The target is an integrase DNA-binding domain-containing protein from Pseudomonadota.

Target sequence: MALKITPLSDSALKAAKPREKPYKLADGEGLYLELMPTASKLWRLKYRHLGKENRLALGSYPEVTLVQARKKRSEARQLISEGKDPFA

Starting nanobody, numbered sequentially along the chain: QVQLQESGGGLVQAGGSLRLSCTTSGFTSNNYNGSWFRQAPGEEREFVGAIKARGGTTYYADSVKGRFTISRDNAKNTFYLQMNSLKTEDTAVYYCAAASGDYKLNNQKSYWGQGTQVTVSS

The predicted pose of the binder on its target:
């Protein structure tokens, strides 16, 4: 049995409330929305490159929509598959 | 280094009003988001509202909408919580928080004040 990440929805993103500590809502394949105590909703991509774990800032919700964030994830993952660092 | 200082707490009767201030120092610009949280004894710290650096957009918890207003004065490096129509359940320690408005930072740190007590008596 494999654990599954339920993909995010716009309603879940709009409804998410800030907490005292930053927290993450995962969409899968390293993409997540980070909610800050200051109410910022920040798209991040967690990835590994040359043995290091990194995270890439993809913009803020809602200026970057869920669809756009997923497209940015796909583009970044293509670069990673080519041995490139998408953090440039 | 960034520091936040709350002020304006005190004792107020139900139905009354109180204005809290959060004075910031150490940010290099006014491009920072601010928020208010509160914590009653034995409770978790809960979100009250926020104000964004860009555009001044505000957000509020449902429990305070229509009664509380957040504003900012960038010349004074201060943001405010105006609390109207206070209820006994608003009694709590109120904390301000702030963080850079730059979404490109890989490690975006939030900064907190020490808290100010608000007591609403019946």
């Amino acid at each position: 049995m494999a654990l599954k990440i339920t993909p995010l929805s716009d309603s879940a993103l709009k409804a998410a409330k800030p907490r005292e500590k930053p927290y993450k809502l995962a969409d899968g394949e390293g993409l997540y929305l980070e909610l800050m105590p200051t109410a910022s909703k920040l798209w991040r991509l967690k990835y590994r490159h040359l043995g290091k774990e990194n995270r890439l800032a993809l913009g803020s919700y809602p200026e970057v929509t869920l669809v756009q964030a997923r497209k940015k994830r796909s583009e970044a993952r293509q670069l990673i598959s080519e041995g490139k660092d998408p953090f440039a | 280094q960034v520091q936040l200082q709350e002020s304006g707490g005190g004792l107020v009767q139900a139905g009354g009003s109180l204005r809290l201030s959060c004075t910031t120092s150490g940010f290099t610009s006014n491009n920072y988001n601010g928020s208010w949280f509160r914590q009653a004894p034995g409770e978790e710290r809960e979100f009250v509202g926020a104000i964004k650096a860009r555009g001044g957009t505000t957000y509020y918890a449902d429990s305070v909408k229509g009664r509380f207003t957040i504003s900012r004065d960038n010349a004074k490096n201060t943001f405010y919580l105006q609390m109207n129509s206070l209820k006994t359940e608003d009694t709590a320690v109120y904390y301000c928080a702030a963080a850079s408005g730059d979404y490109k930072l890989n490690n975006q740190k939030s900064y907190w004040g020490q808290g100010t007590q608000v007591t609403v008596s019946s």

All structures and outcomes here are computed, so they are plausible predictions that no measurement has confirmed.

The first mutant pairs G34N in CDR1 with Y103S in CDR3. Binder Gly34 grazes target Thr38, while Tyr103 rests on target Gly59 and hydrogen-bonds through its backbone to Arg44. The pair is predicted to leave binding about unchanged and is not kept. Ser103 lies against target Ser60 and binder Ser35 gains contact with Thr38, perhaps offsetting the lost interactions.

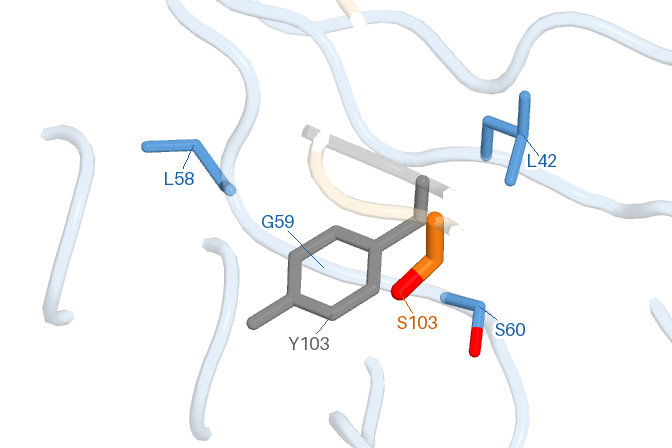
Y103S, with the old side chain gray, the new one orange, and target Leu42, Gly59 and Ser60 blue. Throughout, dashed lines are the polar contacts of just the one model drawn; the description keeps to bonds found in a majority of the models.

K52L, in CDR2, replaces a lysine that brushes target Ser40. It is predicted to improve binding, giving the best design so far. Leu52 lightly touches target Thr38, Ala39 and Ser40, and binder Tyr59 now meets Ala39. This uncharged patch probably accommodates leucine more easily than a charge that needs water around it.

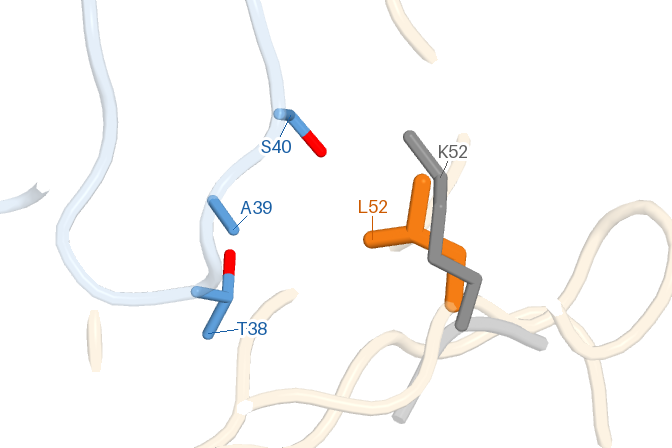
K52L beside target Thr38, Ala39 and Ser40.

Next come S35M in CDR1 and A97S in CDR3. Binder Ser35 hydrogen-bonds to the backbone of target Pro37 and sits against Thr38, which Ala97 just reaches. The mutant is predicted to impair binding severely and is dropped. Met35 contacts target Thr38 and Ala39, Ser97 has no lasting partner, and the nanobody shifts, taking its Phe37 off target Pro18 and Arg19. Trading a small hydrogen-bond donor for a long side chain may be responsible, though A97S could contribute.

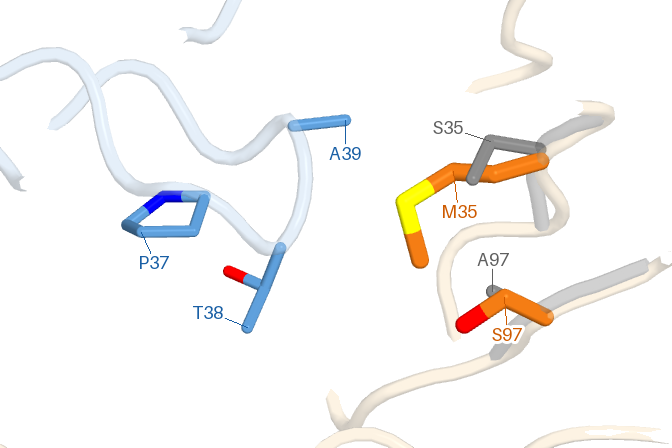
S35M and A97S near target Pro37, Thr38 and Ala39, with the old binder laid onto the new pose.

N33D in CDR1 comes with L105F in CDR3. Binder Asn33 touches target Thr38 and hydrogen-bonds to Ser40, while the Leu105 backbone bonds to target Arg44. Together the edits are predicted to boost binding, and both carry forward. Asp33 keeps only the Thr38 contact, and Phe105 keeps the backbone bond. Binder Tyr103 moves from target Ala57 and Gly59 to Ser40 and Leu42, and binder Ser110 meets Pro37. The benefit may come from CDR3 resettling, but neither edit can be credited alone.

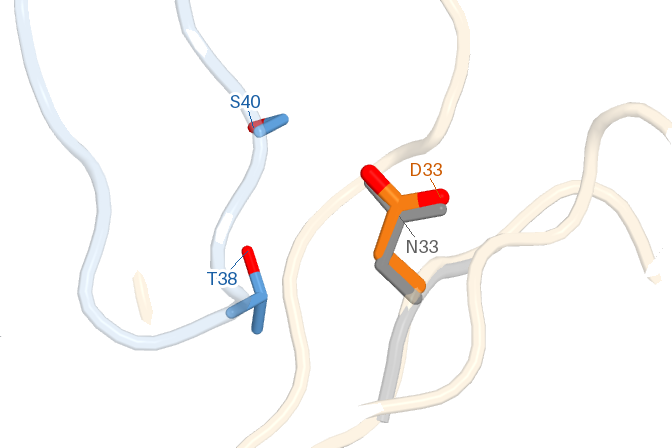
N33D beside target Thr38 and Ser40.

G34I changes the CDR1 glycine that skims target Thr38. It is predicted to diminish binding, so glycine stays. Ile34 engages Thr38 no more closely, and binder Ser110 loses target Pro37. A branched side chain here may disturb the binder's local shape while adding nothing to the interface.

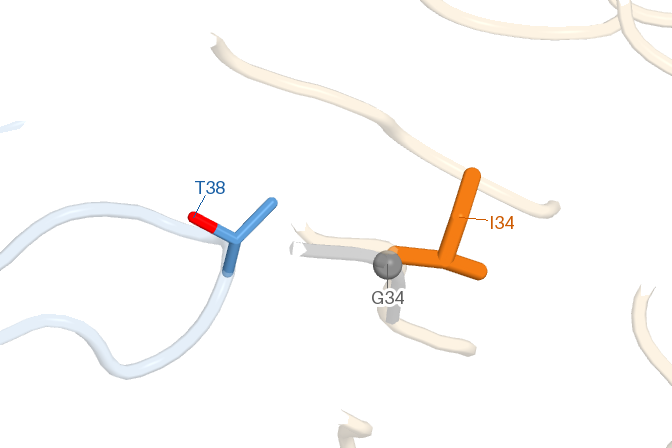
G34I near target Thr38.

In CDR3, A99Y replaces an alanine in faint contact with target Met36 and Thr38. This edit is predicted to diminish binding sharply and is discarded. Tyr99 presses on target Pro37 and Thr38, but binder Ser35 loses both its hydrogen bond and its Thr38 contact, and binder Phe37 leaves Pro18. The ring seems to crowd out existing interactions.

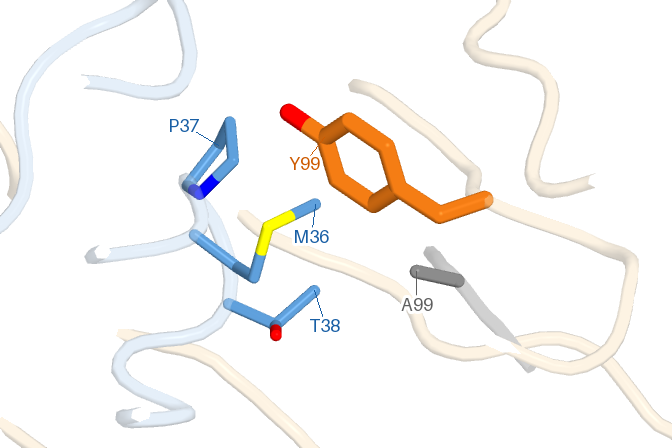
A99Y with target Met36, Pro37 and Thr38.

N106I and S110V both lie in CDR3. Binder Asn106 rests on target Arg55 and hydrogen-bonds to its backbone, while Ser110 touches target Pro37. The mutant is predicted to improve binding and becomes the best design so far. Ile106 gives up the bond but spans target Arg44, Arg55 and Ala57, and Val110 reaches target Pro22 as well as Pro37. Proline rings and the carbon stems of arginines offer nonpolar surface, which plausibly suits either new side chain or both.

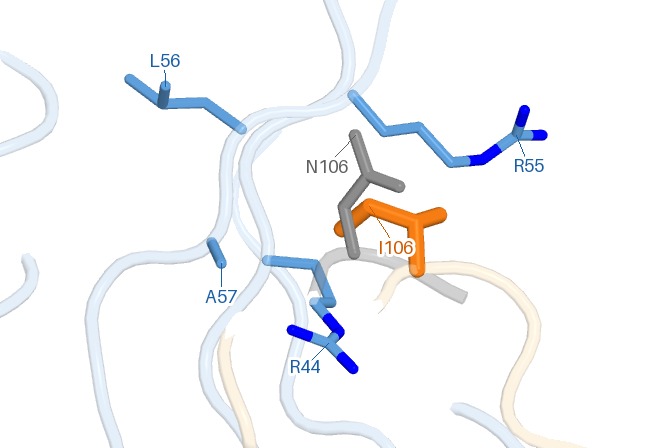
N106I among target Arg44, Arg55 and Ala57.

Another CDR3 mutant combines K104A and I106V. Binder Lys104 only brushes target Ala57, whereas Ile106 lies against Arg44, Arg55 and Ala57. Predicted binding stays about level, and neither edit is adopted. Ala104 and Val106 preserve those contacts, suggesting that the lysine's charge matters little and a smaller branched residue can serve at 106.

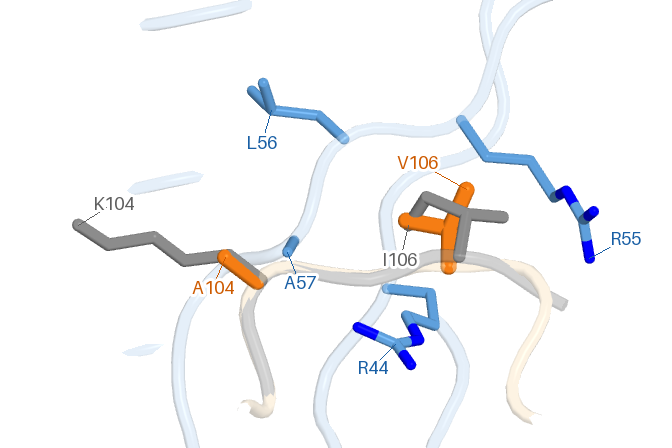
I106V and K104A near target Arg44, Arg55 and Ala57.

R54T alters a CDR2 arginine that grazes target Ser60 and Glu63. It is predicted to make little difference to binding, so Arg54 remains. Thr54 has no stable contact, and binder Val110 slips off target Pro22. Despite the opposite charge nearby, the arginine appears to contribute little.

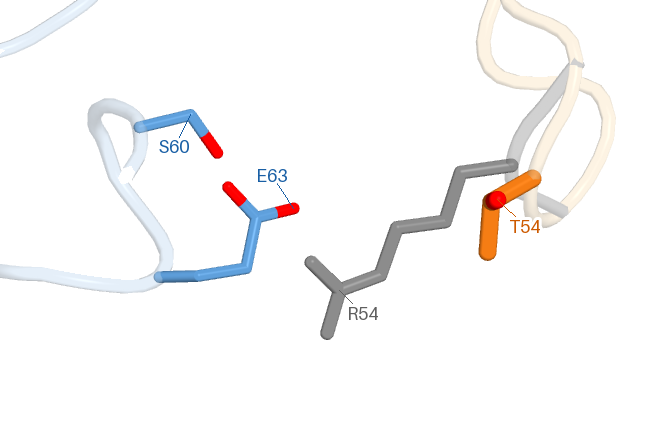
R54T near target Ser60 and Glu63.

S35Y in CDR1 is paired with Q108M in CDR3. Binder Ser35 bonds to the target's Pro37 backbone and touches Thr38, while Gln108 skims target Met36, Leu42 and Arg44. The pair is predicted to impair binding greatly and is set aside. No reliable bound arrangement emerges, so new contacts cannot be read. As with methionine, bulk at 35 is a reasonable suspect, though neither substitution is tested alone.

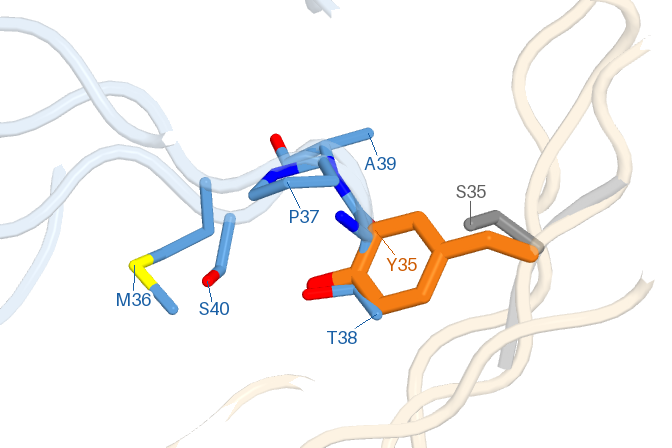
S35Y laid onto the earlier design's pose, beside target Pro37, Thr38 and Ala39.

The next edits are L52T in CDR2 and Y103F in CDR3. Binder Leu52 lightly touches target Thr38 and Ser40, while Tyr103 contacts target Ser40, Leu42 and Ser60 and bonds through its backbone to Arg44. The mutant is predicted to diminish binding and is not retained. Thr52 has no steady partner, and Phe103 keeps the backbone bond but moves to target Gly59. Since serine at 103 is tolerated in an earlier mutant, the missing leucine may matter as much as the altered ring.

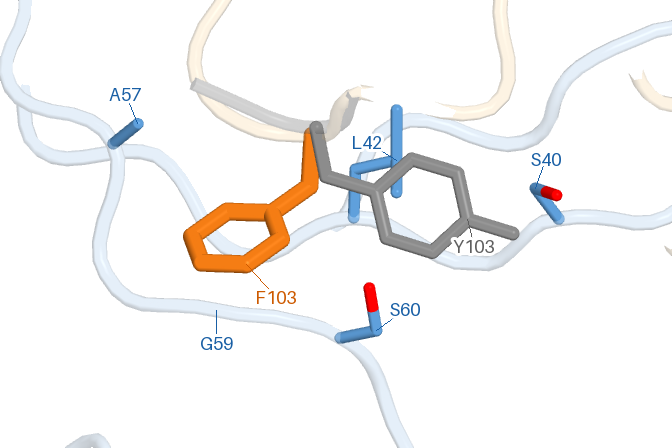
Y103F with target Ser40, Leu42, Gly59 and Ser60.

R54K revisits the CDR2 arginine at the fringe of target Ser60 and Glu63. Binding is predicted to hold roughly steady, and the best design so far stands. Lys54 keeps the charge but, like threonine, finds no lasting contact, which fits a peripheral position.

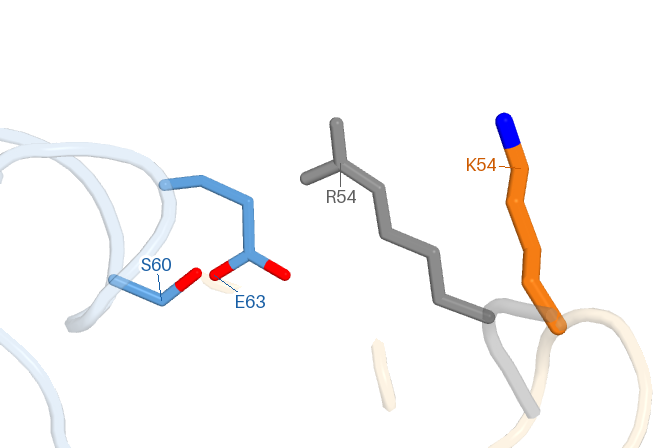
R54K near target Ser60 and Glu63.

G34Q in CDR1 and A97Y in CDR3 replace two small residues that just reach target Thr38. They are predicted to impair binding and are left behind. Gln34 still only grazes Thr38, while Tyr97 settles on target Pro37 and Thr38. Binder Asn107 gains a hydrogen bond to Arg55, but binder Val110 loses both its prolines and Phe37 loses target Pro18. The added bulk probably displaces more useful contacts than it creates.

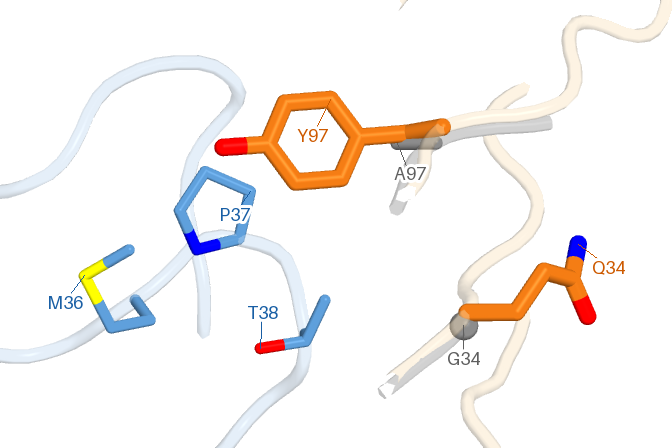
A97Y and G34Q by target Met36, Pro37 and Thr38.

Within CDR3, I106E accompanies Q108F. Binder Ile106 covers target Arg44, Arg55 and Ala57, and Gln108 brushes target Met36, Leu42 and Arg44. This combination is predicted to diminish binding and is not kept. Phe108 fits against Met36 and Leu42, but Glu106 hardly reaches the arginines and forms no salt bridge. Opposite charge apparently fails to replace nonpolar contact, although Phe108 may share the blame.

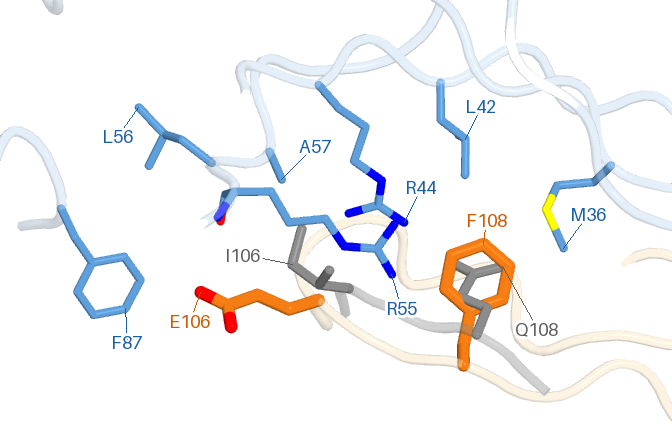
I106E and Q108F with target Met36, Leu42, Arg44 and Arg55.

D33Q and I106Q change the CDR1 aspartate resting on target Thr38 and the CDR3 isoleucine on target Arg44, Arg55 and Ala57. The mutant is predicted to impair binding severely and is dropped. Gln33 adds a hydrogen bond to target Ser40. Gln106 bonds through its backbone to Arg55 but leaves Arg44 and Ala57, and binder Tyr103 loses its bond to Arg44. The new polar links seem a poor exchange for CDR3's broader hold.

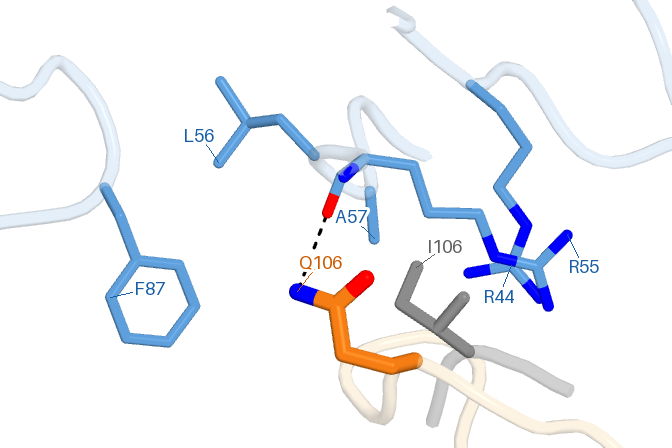
I106Q among target Arg44, Arg55 and Ala57.

D33A and I106N edit the same binder residues, Asp33 against target Thr38 and Ile106 against target Arg44, Arg55 and Ala57. They are predicted to diminish binding, and neither is kept. Ala33 still touches Thr38, while Asn106 holds only Arg55, with a backbone hydrogen bond. Reduced nonpolar contact at 106 is again a likely cause, though the edit at 33 cannot be excluded.

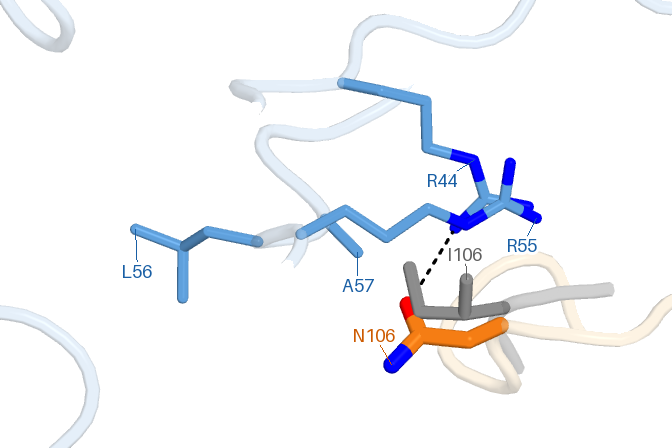
I106N among target Arg44, Arg55 and Ala57.

The best design overall carries N33D, K52L, L105F, N106I and S110V, which together are predicted to boost binding greatly over the start, with a confidently modelled interface.

Its sequence is: QVQLQESGGGLVQAGGSLRLSCTTSGFTSNNYDGSWFRQAPGEEREFVGAILARGGTTYYADSVKGRFTISRDNAKNTFYLQMNSLKTEDTAVYYCAAASGDYKFINQKVYWGQGTQVTVSS

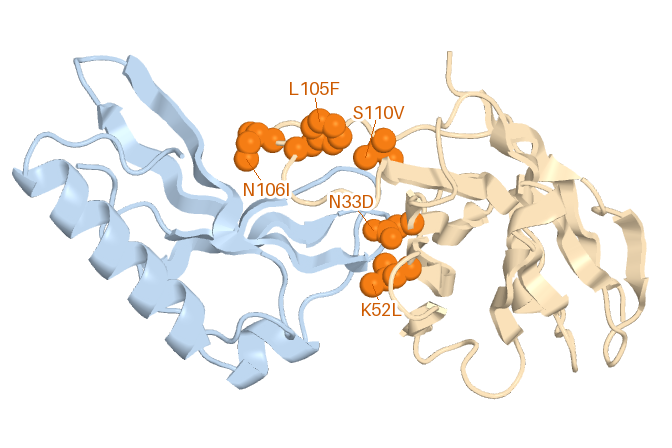
The whole final complex, with the target pale blue, the binder pale orange and side chains that differ from the start as orange spheres.

Against this target, the predictions favor a close fit around its Pro37 and Thr38. The binder meets them with Ser35, a small hydrogen-bond donor, and Asp33, with small residues at 34, 97 and 99. Nearby, leucine is preferred to lysine at 52, and Tyr59 rests on target Ala39. Framework aromatics Phe37, Phe47 and Trp112 cover the target loop from Pro18 to Glu20, and binder Arg45 forms a salt bridge with Glu20, although no mutant tests these framework positions.

In CDR3, the favored design bonds to target Arg44 through the backbones of Tyr103 and Phe105, places a branched nonpolar residue at 106 against target Arg44, Arg55 and Ala57, and sets Val110 on target Pro22 and Pro37. Binder positions 54 and 104 look tolerant. The predictions argue against polar residues at 106 and bulky ones at 34, 35, 97 or 99, though much of that evidence comes from paired edits. An added contact or hydrogen bond should always be weighed against those it displaces.